# Shaping a nanobody against a HicB family antitoxin

A phenylalanine sits on a strand of this bacterial HicB family antitoxin, part of a type II toxin-antitoxin system. Around it lie acidic loops, a helix rich in polar side chains and, further along, a hydrophobic patch containing a tryptophan.

Target sequence: MKQPVQTSLKEGVNFIKLNRLPNKKLLSPLDAIVEPDDDGYIARTTDLPLYSFGDDIVEAVDSLKHEIESLYNDLMENDEFTEDWLRIKSFLKERITDFP

Starting nanobody: QVQLVESGGGLVQAGGSLRLSCAASGFTVSSYNMYWYRQAPGKEREWVAAINRFSGSTRYADSVKGRFTISRDNAKNTVYLQMNSLKPEDTAVYYCNVQMFSVSSGFYDYWGQGTQVTVSA

The two are predicted to dock like this:
Amino acid sequence: MKQPVQTSLKEGVNFIKLNRLPNKKLLSPLDAIVEPDDDGYIARTTDLPLYSFGDDIVEAVDSLKHEIESLYNDLMENDEFTEDWLRIKSFLKERITDFP
Amino acid sequence: QVQLVESGGGLVQAGGSLRLSCAASGFTVSSYNMYWYRQAPGKEREWVAAINRFSGSTRYADSVKGRFTISRDNAKNTVYLQMNSLKPEDTAVYYCNVQMFSVSSGFYDYWGQGTQVTVSA
Repeated sequence: MKQPVQTSLKEGVNFIKLNRLPNKKLLSPLDAIVEPDDDGYIARTTDLPLYSFGDDIVEAVDSLKHEIESLYNDLMENDEFTEDWLRIKSFLKERITDFP
Repeated sequence: QVQLVESGGGLVQAGGSLRLSCAASGFTVSSYNMYWYRQAPGKEREWVAAINRFSGSTRYADSVKGRFTISRDNAKNTVYLQMNSLKPEDTAVYYCNVQMFSVSSGFYDYWGQGTQVTVSA
């Protein structure tokens, strides 16, 4: 799978903790990586197959948080996923709840 | 079903401009990150531009930065690539792309059929 902003790890990679989500309650921190990409940034999760991008770190991270919530919503709609995706569903259920 | 249809390609002189269109059906373009790729003969398909579904921010490959602009028109459910100051090196088939999450397969890429851009010296 080719993605326009996904590359090998580069100098300037920063590991961060996501302590909050925009619309859901986060029960424990999620791990992410932020790296420069030309004059912008890529943010990606370490335990989920998610990334996003933005003009600055805040924008890239905020977009990544929305990606996390989108995946949560998709996985909570049913149980007709492969075993690998059900494991990710369980990971998210342990860490995210719809109530603030 | 998800469908992407590119149009607007053609033959243009170096220094000229073209606007490519990607008409989408089966989904709303503002709900997904949207991408342009290109593939020159004998080369691998390469990323050109992206627009972020949440922020609307845009990113570009170094080779096109400052010359190309990705945009979207949500009312027409269409993504555009405005290409200015075209060079012979921009000659390629241009593809629109969207990645979606599917129940059985996880993330899956949809591609259009592509539109040919030829830039003459």

All structures and binding outcomes here were computed, and none was measured in an assay. Residues are numbered sequentially along each chain, without an antibody numbering scheme.

In the starting model, binder N33, A50, N52 and R59 gathered around the phenylalanine, target F53. CDR2 also met the polar helix, while CDR3 covered the hydrophobic patch. Each design was built on the current lead, initially this nanobody, and compared with it.

## Design 1: R53D and V103D

With R53D and V103D, predicted recognition of the target deteriorated sharply. Binder R53 in CDR2 had formed a salt bridge with target E67 and a hydrogen bond to S70, while V103 in CDR3 had rested against target F81. The variant had no reliable pose. Placing one aspartate near a glutamate and another near an aromatic ring may have been costly at both sites.

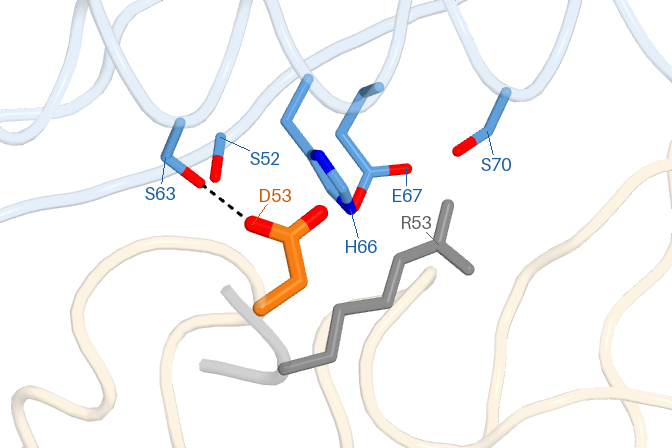
R53D near target H66, E67 and S70, with the old side chain gray, the new one orange and target residues blue. These views use one predicted model apiece and draw its polar contacts as dashes; the text follows the consensus of the predictions, so the two can differ.

## Design 2: S57I and Q99F

In brief, S57I with Q99F was much worse for predicted binding. In CDR2, isoleucine exchanged the serine's hydrogen bond to target E59 for packing against G54 and E59, and neighboring binder S55 lost its hold on E59. The branched side chain may have crowded this turn. Binder Q99 had only grazed the target's N-terminus, and phenylalanine found no lasting contact.

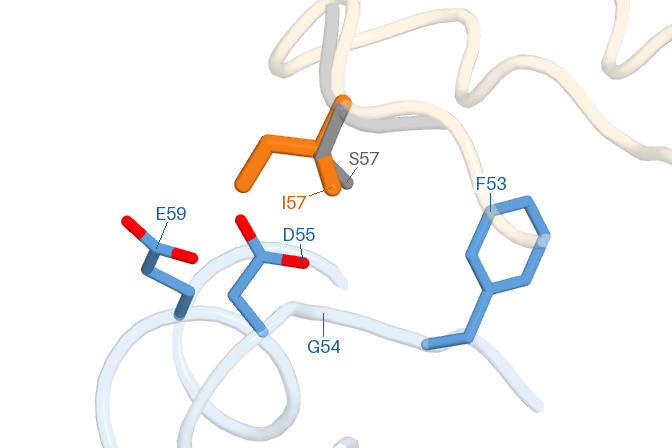
S57I beside target F53, G54, D55 and E59.

## Design 3: I51E and S57G

I51E with S57G amounted to an upgrade in predicted binding and became the current lead. Binder position 51 in CDR2 only brushed target F53, before and after. Glycine gave up the hydrogen bond to target E59, showing that this bond was dispensable here. It may have eased the turn, but the contacts did not explain the gain.

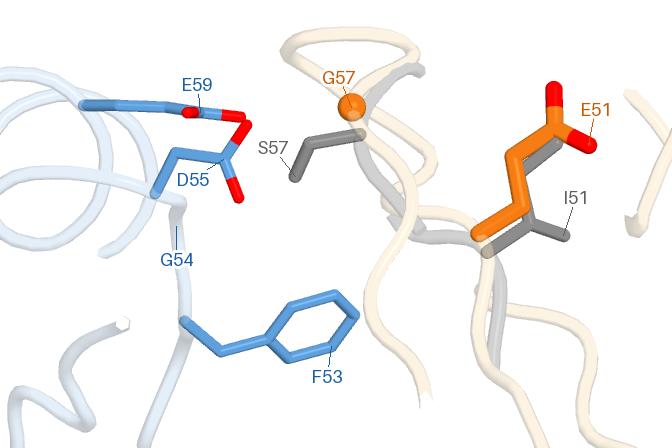
S57G and I51E near target F53, G54, D55 and E59.

## Design 4: N52G and S104K

The binder was altered by N52G and S104K, and its predicted grip loosened greatly. Binder N52 had packed on target F53 and hydrogen-bonded to its backbone and to S52 and S63, linking strand and helix. Binder S104 in CDR3 had no stable contact. No dependable pose emerged, and removal of the asparagine's amide was the likelier cause.

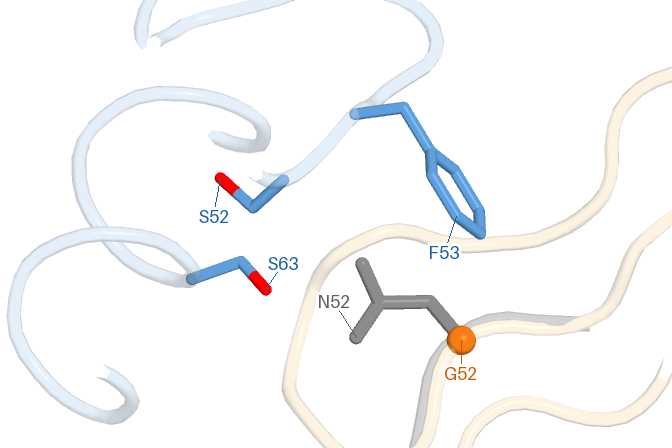
N52G beside target S52, F53 and S63.

## Design 5: V103S and S105M

Once V103S and S105M were made in CDR3, predicted recognition improved, and both were carried forward. Serine kept the valine's contact with target F81 but gave up L75, while position 105 stayed without a steady partner. Binder F101 now reached target L75 and F81, and binder N33 gained a hydrogen bond to target E67. The smaller residue at 103 perhaps let F101 settle deeper, though neither replacement was tested alone.

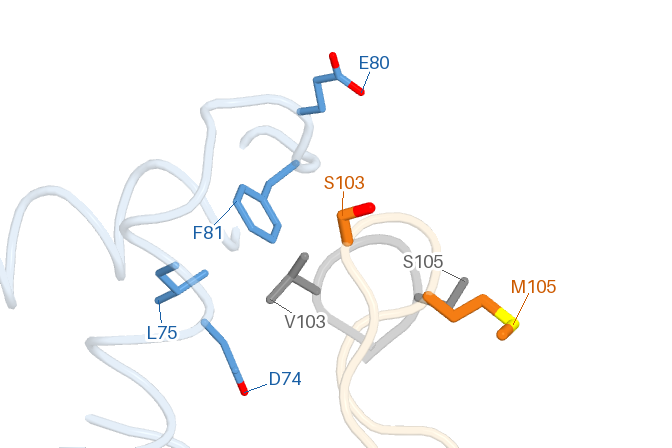
V103S and S105M near target D74, L75, E80 and F81.

## Design 6: S103K and G106Y

The verdict on S103K with G106Y was weaker predicted binding. Lysine still lay against target F81, and the binder's backbone at 102, 103 and 105 gained hydrogen bonds to target W85. Tyrosine packed against target P49, D84, W85 and I88, where glycine had scarcely reached W85. These added contacts did not account for the decline, which may have reflected strain in CDR3. Neither replacement was kept.

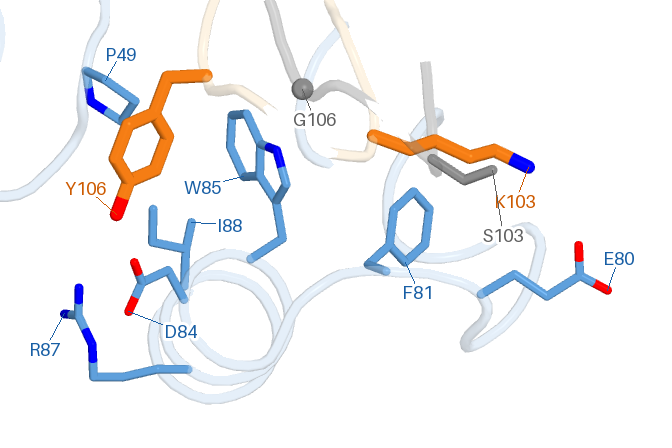
S103K and G106Y near target P49, F81, D84, W85 and I88.

## Design 7: Y35L and F54D

Y35L with F54D was a severe downgrade to predicted binding. Binder Y35 in CDR1 had hydrogen-bonded to target Y51 and packed on F53, while binder F54 in CDR2 had lain across target H66 and E67. The variant could not be placed with confidence. Both rings were gone, and aspartate would probably have repelled E67.

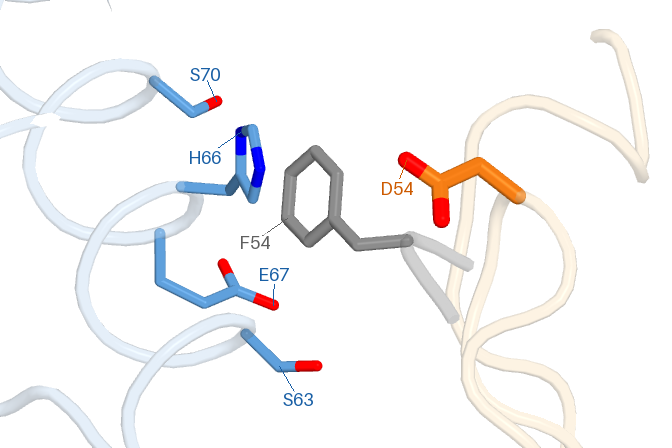
F54D, overlaid on the earlier pose, beside target S63, H66, E67 and S70.

## Design 8: Y35F and F107L

Y35F and F107L tightened the predicted grip, and this pair entered the current lead. Phenylalanine at binder position 35 kept the packing on target F53 without the hydrogen bond to Y51, suggesting that the ring mattered more than the hydroxyl. In CDR3, leucine retained target P49 and W85 but released L50. Both sites were now nonpolar and smaller, although the lost contacts offered no clear reason for the gain.

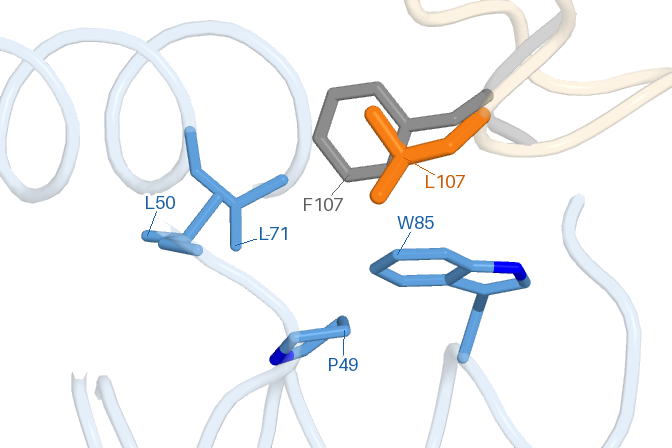
F107L beside target P49, L50, L71 and W85.

## Design 9: N52M and S55L

With N52M and S55L in CDR2, predicted recognition fell steeply. Methionine still touched target F53 but made none of the asparagine's hydrogen bonds. Leucine left the serine's partner, target E59, for D62, S63 and H66. The binder shifted, and its N33, F35 and A50 came off target F53. The polar side chains had apparently held the loop in register.

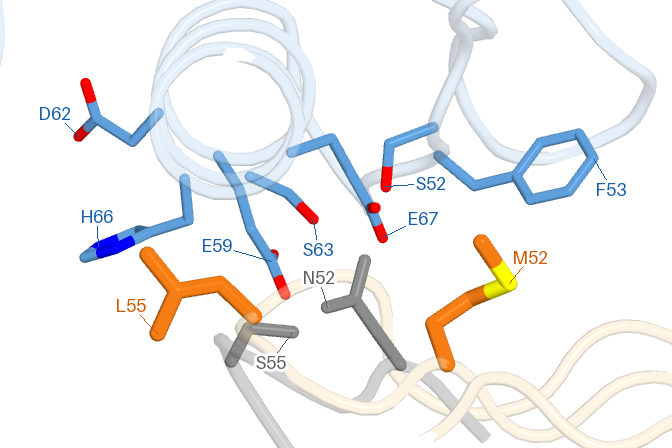
N52M and S55L near target S52, F53, E59, D62, S63 and H66.

## Design 10: A50Y and F54S

Summed up, A50Y with F54S was far worse in the prediction. Binder A50 had fitted against target F53, and binder F54 had covered target H66 and E67. No convincing pose remained. Tyrosine may have overfilled the alanine's space, while serine was probably too small to cover the helix.

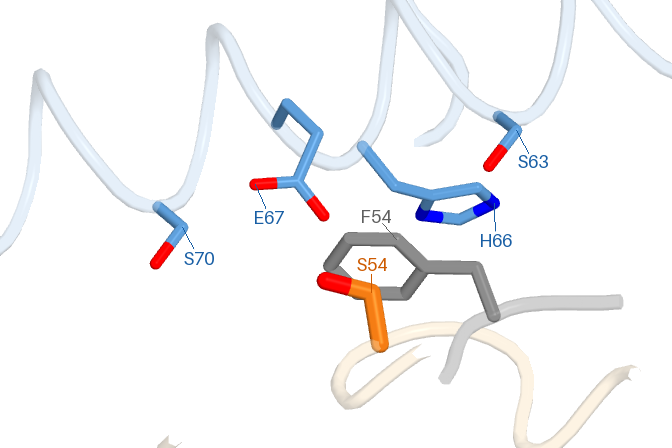
F54S beside target S63, H66, E67 and S70.

## Design 11: A50K and F101P

A50K with F101P represented a large downgrade to modelled binding. Lysine kept contact with target F53 and formed a salt bridge with D37, but the pose moved and binder F35 left target F53. Binder F101 had spanned target L71, D74, L75, F81 and W85, whereas proline met P49, L50 and W85. The salt bridge evidently could not offset the disrupted packing.

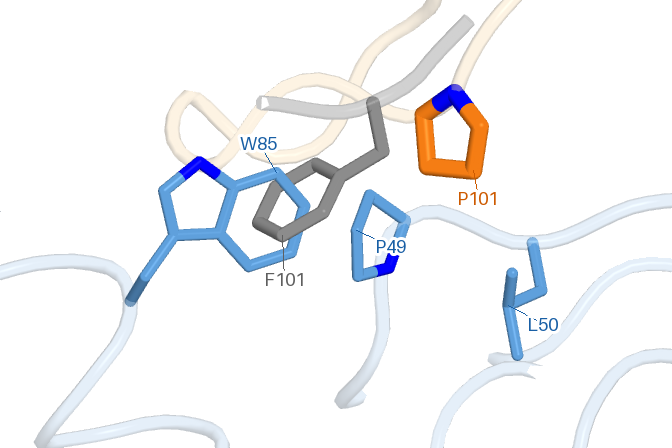
F101P beside target P49, L50 and W85, with the earlier binder overlaid on the new pose.

## Design 12: N52M and R59E

N52M and R59E altered CDR2 and greatly loosened the predicted grip. Methionine packed along target Y51, S52 and F53 without hydrogen bonds. Binder R59 had formed salt bridges with target D39 and D55 and a hydrogen bond to the backbone of D37. Glutamate instead put a negative charge near D37 and D39, probably adding repulsion. The pose shifted, again taking binder N33, F35 and A50 off target F53.

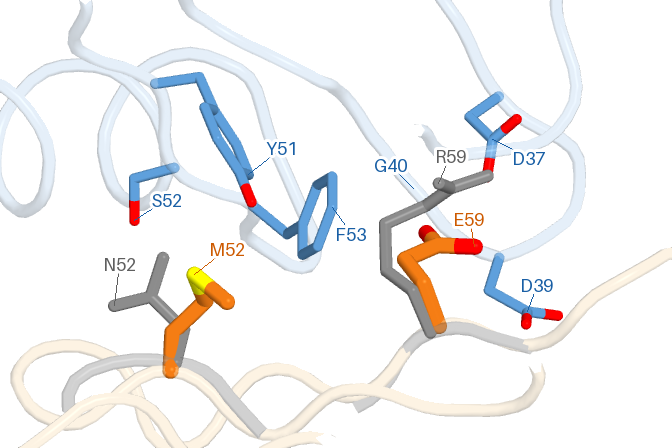
R59E and N52M near target D37, D39, S52 and F53, with the earlier binder overlaid on the new pose.

## Design 13: F35W and G57A

When F35W and G57A were made, predicted recognition deteriorated greatly. Tryptophan met target K2 and Y51 in place of F53, and alanine only skimmed the target's strand and E59. Binder N33 lost target F53, while binder R59 lost target G54 and its salt bridge with D55. Extra bulk at either position may have disturbed the fit around the strand.

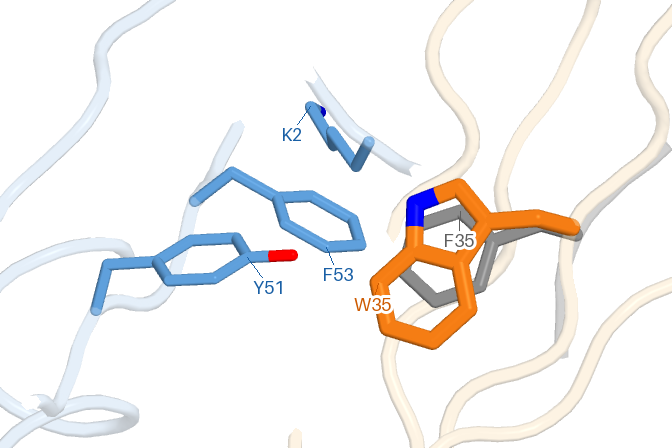
F35W beside target K2, Y51 and F53.

## Design 14: E51I and R59H

In a word, E51I with R59H was worse for predicted binding. Restoring isoleucine left the faint contact with target F53 unchanged. Histidine kept the hydrogen bond to the backbone of target D37 but lost the salt bridges with D39 and D55 and the packing on F53 and G54. Shorter and largely neutral, it seemed a poorer match for this acidic surface, though the reversal at 51 may also have contributed.

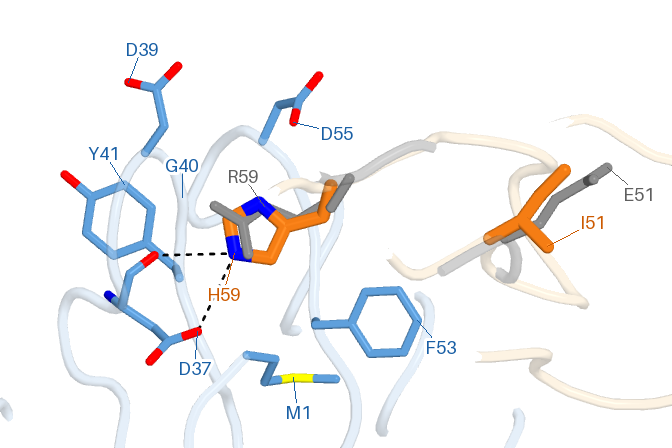
R59H and E51I near target D37, D39, G40, F53 and D55.

## Design 15: N52S and S104G

N52S with S104G proved a major downgrade to predicted binding. The new serine still packed on target F53 and hydrogen-bonded to S63, but lost the bonds to the target's strand. Glycine gained a backbone hydrogen bond with target E80. The pose shifted, binder N33 and F35 left target F53, and binder S55 lost its bond to target E59. Serine apparently could not bridge strand and helix as asparagine had.

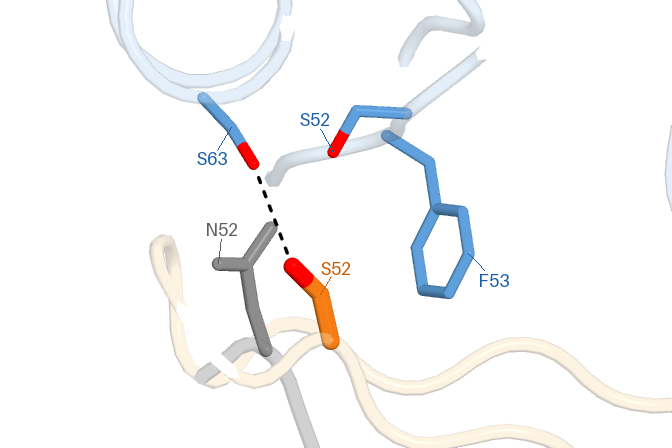
N52S beside target S52, F53 and S63.

## Design 16: N52G and F54L

After N52G and F54L, the predicted grip was much looser, and no trustworthy pose was found. Glycine removed the amide that had bonded to target S52, F53 and S63. Leucine preserved hydrophobicity but lacked the flat ring that had lain on target H66 and E67. Because N52G had also featured in design 4, the leucine's share of the loss was uncertain.

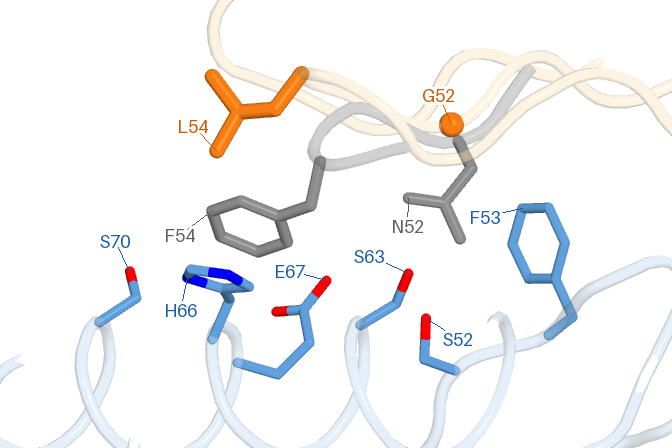
F54L and N52G, overlaid on the earlier pose, near target S52, F53, S63, H66 and E67.

## Design 17: N52L and R53Q

With N52L and R53Q, predicted recognition declined drastically, leaving no credible pose. Leucine resembles asparagine in size, but its side chain cannot hydrogen-bond to target S52, F53 or S63. Glutamine lacks the charge with which arginine had paired with target E67. Either loss could have unseated CDR2.

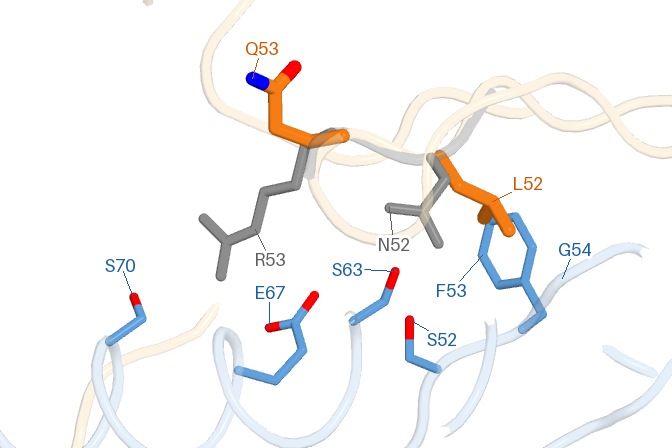
N52L and R53Q, overlaid on the earlier pose, near target S52, F53, S63, E67 and S70.

## What the target wants from a binder

Design 8 was the best overall, with far better predicted binding than the start and a confidently modelled interface. It carried Y35F, I51E, S57G, V103S, S105M and F107L.

Final nanobody: QVQLVESGGGLVQAGGSLRLSCAASGFTVSSYNMFWYRQAPGKEREWVAAENRFSGGTRYADSVKGRFTISRDNAKNTVYLQMNSLKPEDTAVYYCNVQMFSSSMGLYDYWGQGTQVTVSA

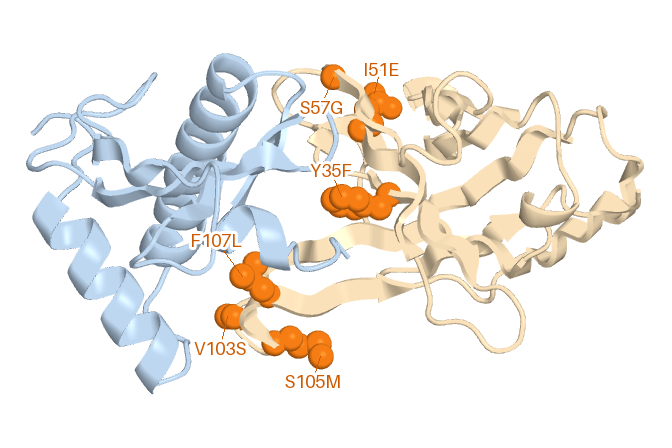
The final complex, with the target pale blue, the binder pale orange and side chains that differ from the start as orange spheres.

Because replacements came in pairs, preferences at single positions remain inferences. The predictions favored a close fit around target F53, supplied by binder N33, a phenyl ring at 35, a small residue at 50 and asparagine at 52, whose amide tied the target's strand to its helix. Along that helix, they favored binder R53 against target E67, binder F54 over target H66 and E67, and binder S55 bonded to target E59, with glycine at 57. Binder R59 suited the acidic region around target D37, D39 and D55.

On the hydrophobic patch, the predictions favored binder F101 across target L71, L75, F81 and W85, with a small residue at 103 and leucine at 107. They disfavored negative charges facing target carboxylates, added bulk at binder positions 35, 50 and 57, and every replacement tried for N52. New contacts did not compensate when the binder slipped from its fit around target F53.